User: A helical phenylalanine in the GAF domain of Rhizobium meliloti Nif-specific regulatory protein nestles against three side chains of a 68-residue minibinder.

Target: RLETTLNNFVNTLSLILRMRRGGLEIPASEGETKITAATRNSGSPSAADYTVPKAAIDQVMTAGRLVVPDVCNSELFKDQIKWRGIGPTAFIAAAVEVDHETGGMLWFECAEESDYDYEEEVHFLSMAANLAGRAI

Starting binder: SELAEFRRLIAEVAEGSEVEEVEEFLSFGWDIEFDRRGEDMDEEEREEFEEEFRRLSRRLLENLLRLQ

Here is the predicted structure of the unmutated complex.
Amino acid sequence: RLETTLNNFVNTLSLILRMRRGGLEIPASEGETKITAATRNSGSPSAADYTVPKAAIDQVMTAGRLVVPDVCNSELFKDQIKWRGIGPTAFIAAAVEVDHETGGMLWFECAEESDYDYEEEVHFLSMAANLAGRAI
Amino acid sequence: SELAEFRRLIAEVAEGSEVEEVEEFLSFGWDIEFDRRGEDMDEEEREEFEEEFRRLSRRLLENLLRLQ
């Protein structure tokens, strides 16, 4: 199944990059089901909130990628209590292009200290996103 | 051999993209993880790292094939 395969893909990426959590979202067009994939949550068993703030999604879709080295100090995550309450964390994301009209997002939460430069990791995610988008 | 089989898997994935793109993707992942672990690994640690990275890379390629 598509969703199961995408879950495995995202999980494997998280193991390679040693990321805490991640997901892939492809918005549904009218009459279709939204495609989502997610890593297994780490930490709290009830932390099922994979919701990325709309402001962050908008920036990924506009710029093609996003690096937020410190979620707790980011305007993009100011209204996301769960994201801000889990300690030092970074967010990286890359846009997924499925076709001309359909785009999505591949993202990860990193439990690294501030000052780490995630540019290489987000470039790797961009490559992964391109391969996945073309395969879908 | 394992190398030949791995290269065959890359070629199968590249049917929807170019082989060089898939190879660059995996090489970049290797560079990130190798830099993170450093060159201070002893022989046993390096062999374990290489085997684990190869295993995860194969899994990525298999998942990409299933998406196609």
């Amino acid at each position: 199944r598509l969703e199961t395969t995408l879950n495995n893909f995202v999980n494997t990426l998280s193991l390679i990059l040693r990321m805490r959590r991640g997901g892939l979202e492809i918005p549904a067009s009218e009459g279709e089901t939204k495609i989502t994939a997610a890593t297994r949550n780490s930490g709290s068993p009830s932390a099922a909130d994979y919701t990325v703030p709309k402001a962050a999604i908008d920036q990924v879709m506009t710029a093609g990628r996003l690096v937020v080295p410190d979620v707790c100090n980011s305007e993009l995550f100011k209204d996301q209590i769960k994201w801000r309450g889990i300690g030092p964390t970074a967010f990286i994301a890359a846009a997924v292009e499925v076709d001309h009209e359909t785009g999505g997002m591949l993202w990860f939460e990193c439990a690294e200290e501030s000052d780490y430069d995630y540019e290489e990791e987000v470039h790797f995610l961009s490559m992964a996103a391109n391969l996945a988008g073309r395969a879908i | 051999s394992e190398l030949a089989e791995f290269r065959r898997l890359i070629a199968e994935v590249a049917e929807g993209s170019e082989v060089e793109e898939v190879e660059e993707f995996l090489s970049f992942g290797w560079d990130i993880e190798f830099d993170r672990r450093g060159e201070d690994m002893d022989e046993e640690e390096r062999e374990e790292f290489e085997e684990e990275f190869r295993r995860l890379s194969r899994r990525l390629l298999e998942n990409l094939l299933r998406l196609q």

What surrounds it?

Model: That is target F124, part of a hydrophobic surface with F9, I16, M127 and L131, bordered by charged E120, E121 and R134. The binder's second and third helices cover it. Every structure and change in binding here comes from computation, not experiment. Each candidate is compared with the parent, the best binder so far.

User: What about F25->R + R59->Q + R66->M + L67->M?

Model: F25 lies against target F124, M127, A128 and L131, R59 meets T12, R66 grazes T5, and L67 touches T5, L6 and A135. The candidate scores far below the parent. No reliable pose emerges; burying a charge at 25 is one plausible cause.

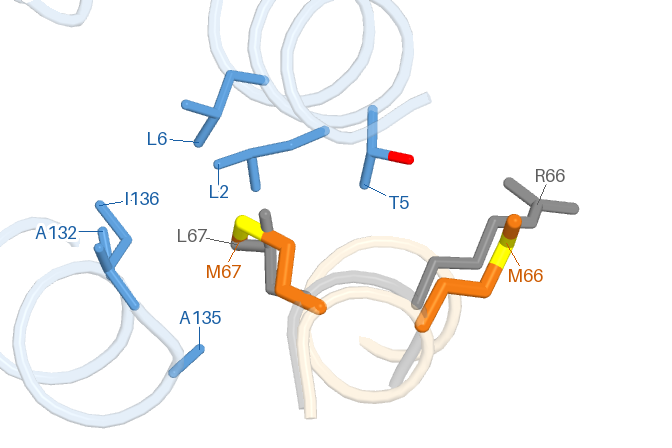
Binder L67->M + R66->M near target T5, L6 and A135, with old side chains gray, new ones orange and target residues blue. In every panel, a dashed line is a polar contact in that particular model; the description keeps to bonds found in a majority of the models.

User: And G29->V + R36->Y + R59->H + L64->V?

Model: G29 grazes target F124, R36 bonds to E121 and L17's backbone, R59 meets T12, and L64 touches F9, L131 and A132. This scores far below the parent. The binder repositions, bringing V29 onto target F124 and M127, H59 to Y116 and E121, and V64 onto I16. Losing R36's polar anchoring may contribute.

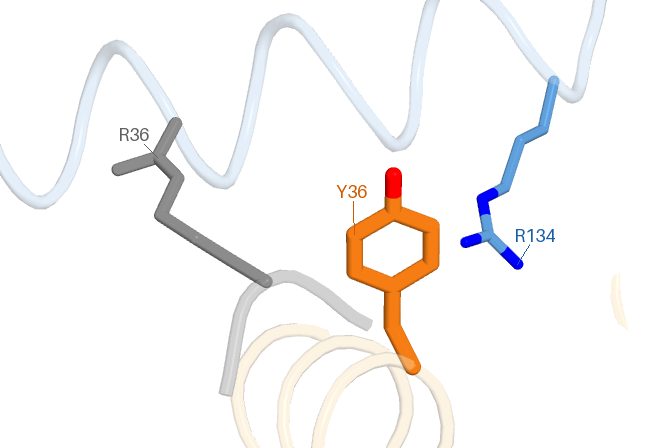
Binder R36->Y near target R134, with the parent superimposed.

User: R59->N + N63->D?

Model: R59 touches target T12, and N63 touches N8 and F9. The result is about level with the parent. N59 only brushes T12, while D63 contacts T5 and F9, suggesting the arginine's packing is dispensable.

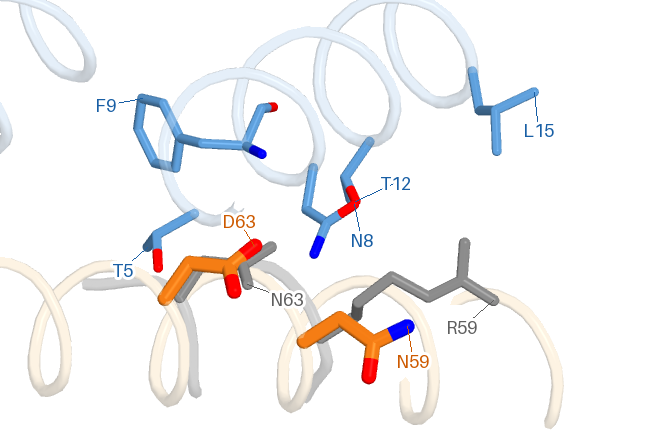
Binder R59->N + N63->D near target T5, F9 and T12.

User: How does F28->Y + N63->S fare?

Model: F28 rests on target E120, H123, F124 and M127, and N63 on N8 and F9. The candidate roughly ties. Y28 keeps those partners, so its hydroxyl seems tolerated, and S63 retains F9.

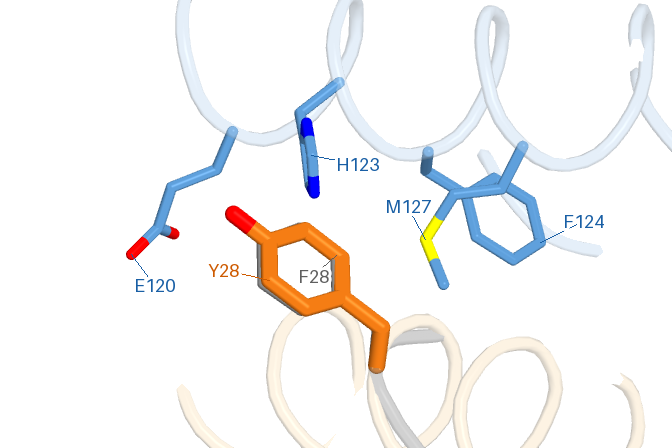
Binder F28->Y beside target E120, H123, F124 and M127.

User: F25->W + L60->T?

Model: F25 occupies the target's F124 patch, while L60 contacts F9, T12, L13 and I16. This pair scores far below the parent. W25 keeps its patch, but T60 reaches only F9, and binder E21 and E24 lose packing. Tryptophan's bulk or threonine's shortness could be responsible.

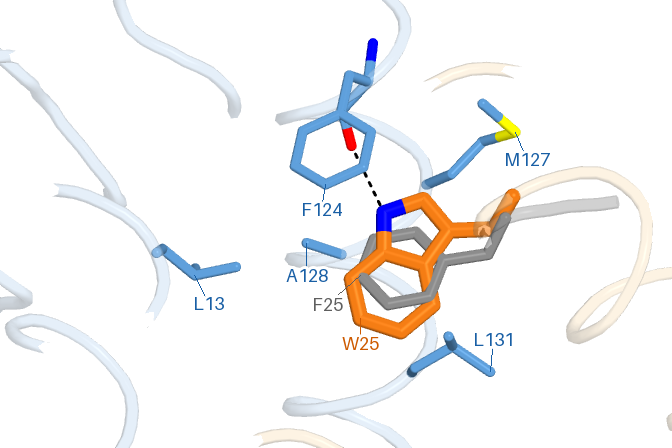
Binder F25->W beside target F124, M127, A128 and L131.

User: What of S17->M + E24->R + L56->I + R66->Q?

Model: S17 skims target L131 and R134, E24 meets M127, L56 touches T12, L15 and I16, and R66 grazes T5. It scores below the parent. M17 packs against L131 and A135, but I56 loses T12 and R24 nearly leaves M127, perhaps outweighing that gain.

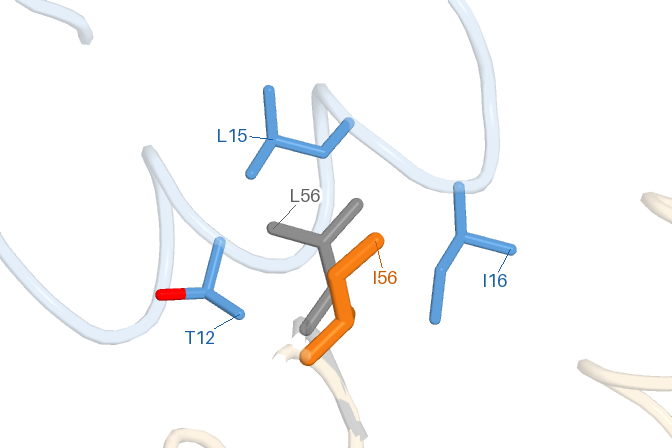
Binder L56->I beside target T12, L15 and I16.

User: G16->T + E33->A + D35->R + N63->Y?

Model: G16 brushes target R134, E33 touches I16 and pairs with R18, D35 sits near like-charged E120, and N63 meets N8 and F9. This candidate scores above the parent and replaces it. R35 forms salt bridges with target E120 and E121 and a hydrogen bond with Y116. Y63 covers T5, N8 and F9, T16 makes a backbone hydrogen bond with R134, and A33 gives up R18. Turning repulsion into attraction probably helps, though no mutation is isolated.

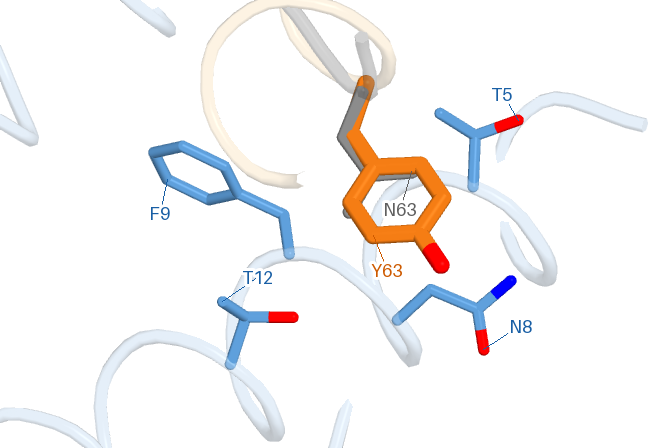
Binder N63->Y beside target T5, N8 and F9.

User: And E21->Y + E24->L + I32->H + R59->L?

Model: E21 touches target L131 and pairs with R134, E24 meets M127, I32 contacts L17, E121 and F124, and R59 skims T12. Together they score far below the new parent. The pose is uncertain; removing a salt bridge while making position 32 more polar may explain the drop.

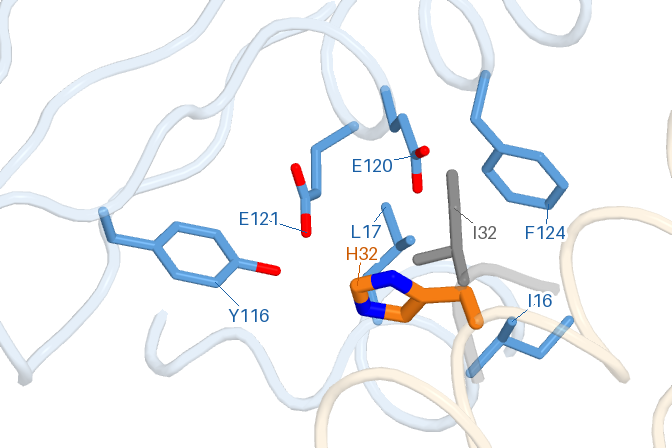
Binder I32->H near target L17, E121 and F124.

User: E15->R + R66->E?

Model: E15 has no lasting target contact, and R66 only grazes target T5. Scoring above the parent, this candidate takes its place. E66 packs against T5 and hydrogen-bonds to it, while binder T16 gains A135 and L67 gains I136. R15 has no steady partner, so E66 is the likelier contributor, though the pair is never separated.

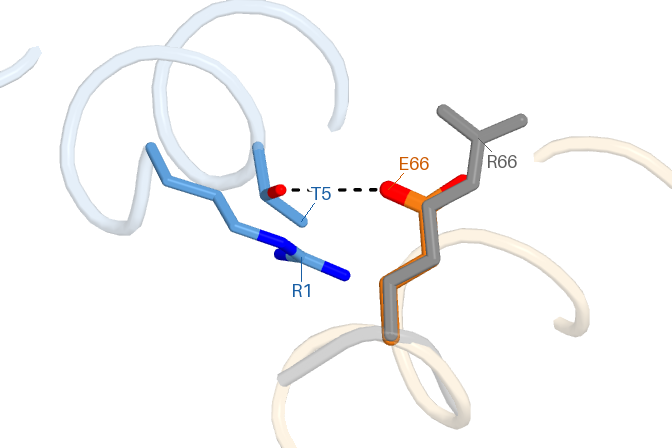
Binder R66->E beside target R1 and T5.

User: What happens with F25->I + L56->Q?

Model: F25 sits on the target's F124 patch, and L56 on T12, L15 and I16. The candidate scores far below the parent. I25 keeps the same neighbors, while Q56 loses T12. Those contacts hardly explain so large a fall; ring shape or hydrophobic burial may matter.

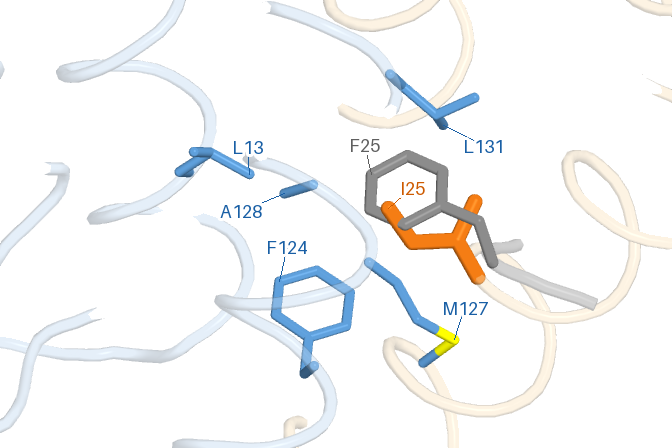
Binder F25->I beside target F124, M127 and L131.

User: S17->F + F28->N?

Model: S17 skims target L131 and R134, and F28 spans E120, H123, F124 and M127. This one scores below the parent. F17 settles against L131, R134 and A135, but N28 retains only M127. The added ring apparently cannot compensate for the lost one.

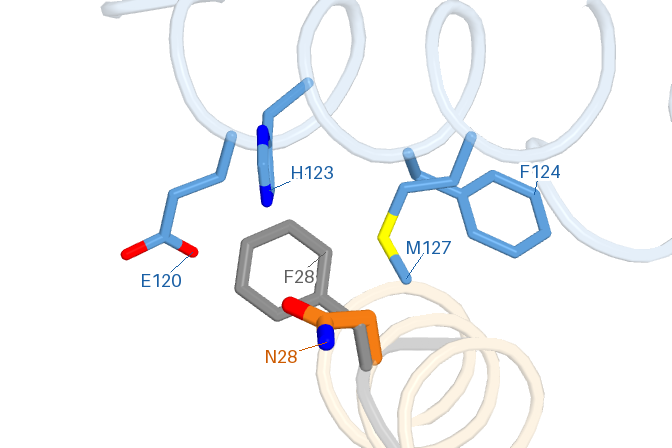
Binder F28->N near target H123, F124 and M127.

User: E21->K + Y63->H?

Model: E21 pairs with target R134 and touches L131; Y63 covers T5, N8 and F9. The pair scores far below the parent. The binder shifts, and neither new residue holds a steady contact. Lysine facing R134 plausibly turns attraction into repulsion.

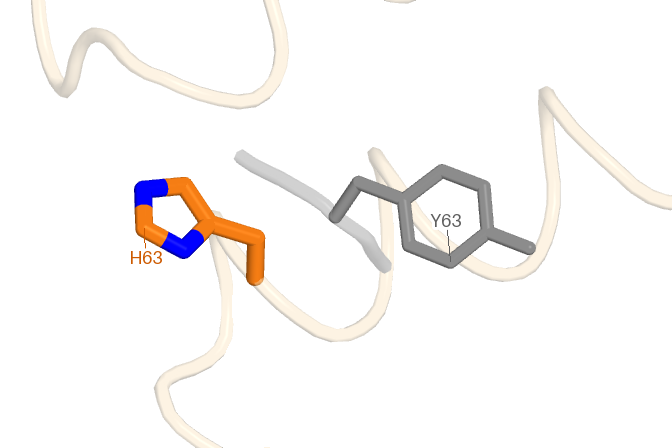
Binder Y63->H, with the parent superimposed and no target residues drawn.

User: How about F28->R + R35->E + R36->V + L60->A?

Model: F28 lies by target F124, both arginines engage Y116 and E121, and L60 bridges F9 and I16. It scores far below the parent, with no dependable pose. Stripping hydrophobic packing and complementary charge together probably costs too much.

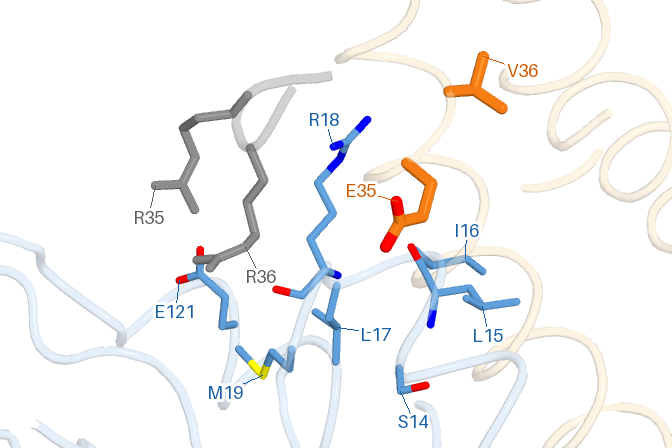
Binder R35->E + R36->V, overlaid on the parent's pose, near target L17, R18 and E121.

User: E24->D + R35->F?

Model: E24 touches target M127, and R35 bonds to Y116, E120 and E121. The candidate scores about even, so the parent stays. D24 only brushes M127, F35 leans on Y116, and binder I32 regains E120. Packing may replace the salt bridges, or removing the original aspartate may be what counts at 35.

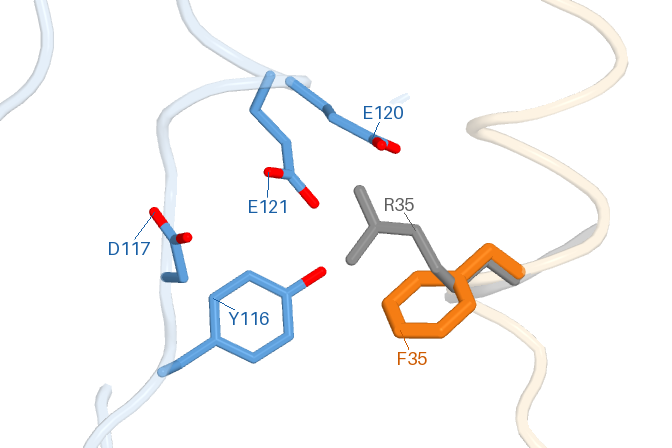
Binder R35->F near target Y116, E120 and E121.

User: S17->W + G29->I?

Model: Both make only light contact, S17 with target L131 and R134, G29 with I16 and F124. The combination scores far below the parent. The larger side chains press against those partners, but binder T16, E21 and R36 lose contacts with A135, L131 and Y116, respectively. Extra bulk may disturb the seating.

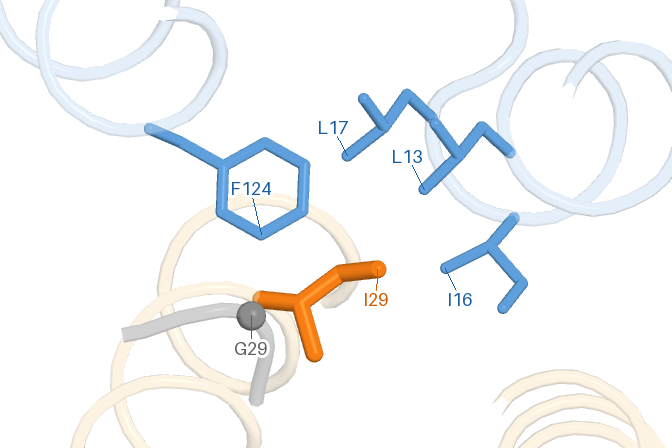
Binder G29->I beside target I16, L17 and F124.

User: And E24->M + F25->L + A33->Y + L60->R?

Model: E24 meets target M127, F25 covers the F124 patch, A33 grazes I16, and L60 lies among F9, T12, L13 and I16. This scores far below the parent, and its placement is unresolved. Arginine in L60's largely nonpolar site is a likely liability.

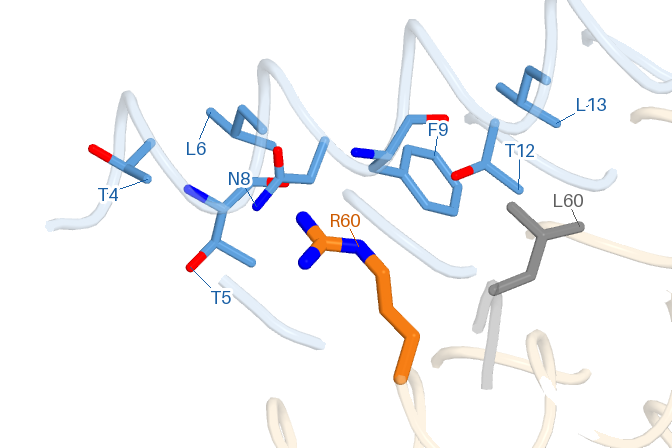
Binder L60->R, overlaid on the parent's pose, near target F9, T12 and L13.

User: E24->D + A33->E + F53->A + R59->F?

Model: E24 touches target M127 and F53 touches I16, while A33 and R59 skim I16 and T12. The candidate scores far below the parent. No trustworthy pose results. Since D24 and E33 appear tolerated in earlier designs, suspicion falls on positions 53 and 59.

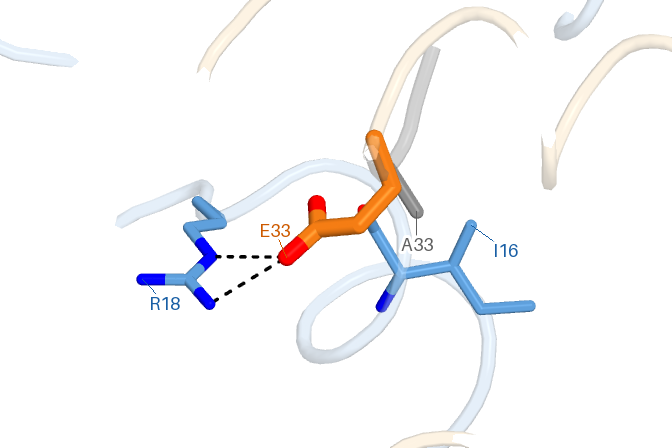
Binder A33->E near target I16 and R18.

User: F25->Y + L60->A + E66->T + L67->V?

Model: F25 and L60 cover the target's F124 and F9 patches, E66 bonds to T5, and L67 touches T5, L6, A132, A135 and I136. These score far below the parent. Y25 loses A128, A60 loses L13 and I16, T66 lacks the hydrogen bond, and V67 trades A132 for L2. Thinner central packing is a reasonable explanation.

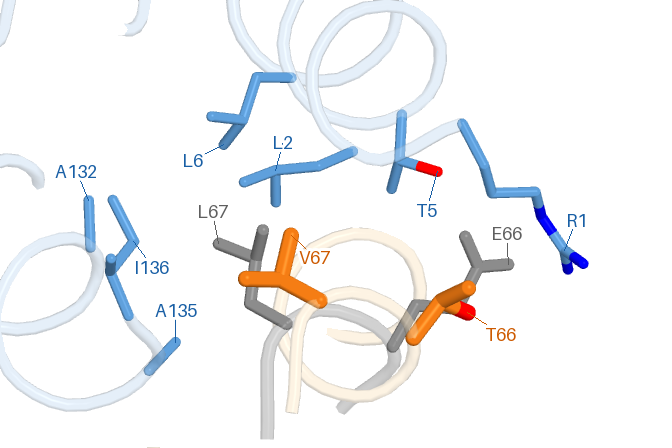
Binder E66->T + L67->V near target L2, T5 and A135.

User: Which design comes out best?

Model: The one carrying E15->R + G16->T + E33->A + D35->R + N63->Y + R66->E, which scores above the start and has a confidently predicted interface.

Final binder: SELAEFRRLIAEVARTSEVEEVEEFLSFGWDIAFRRRGEDMDEEEREEFEEEFRRLSRRLLEYLLELQ

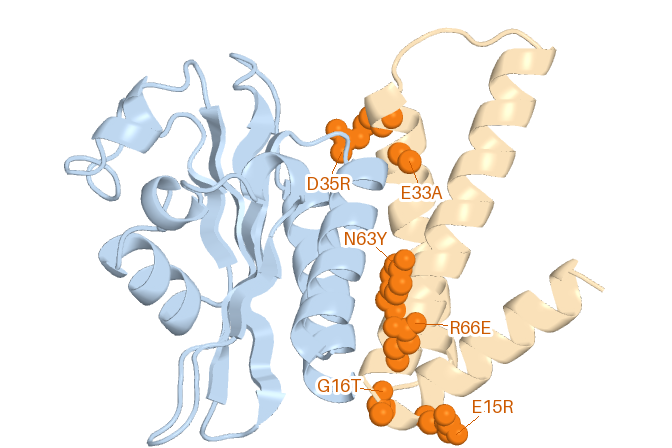
The final complex, with the target pale blue, the binder pale orange and mutated side chains as orange spheres.

User: What does this target want from a binder?

Model: The predictions favor a hydrophobic center: binder F25, an aromatic at 28 and I32 around target F124, with F53, L56, L60, L64 and L67 along the helix bearing F9 and I16. At the rim they favor binder E21 and T16 by target R134, R36 by E121, arginine or phenylalanine at 35 by Y116, and Y63 and E66 by T5.

They disfavor replacing F25, putting small or charged residues at 28 or 60, enlarging G29, and placing lysine at 21. Because the mutations come in groups, each positional preference remains an inference.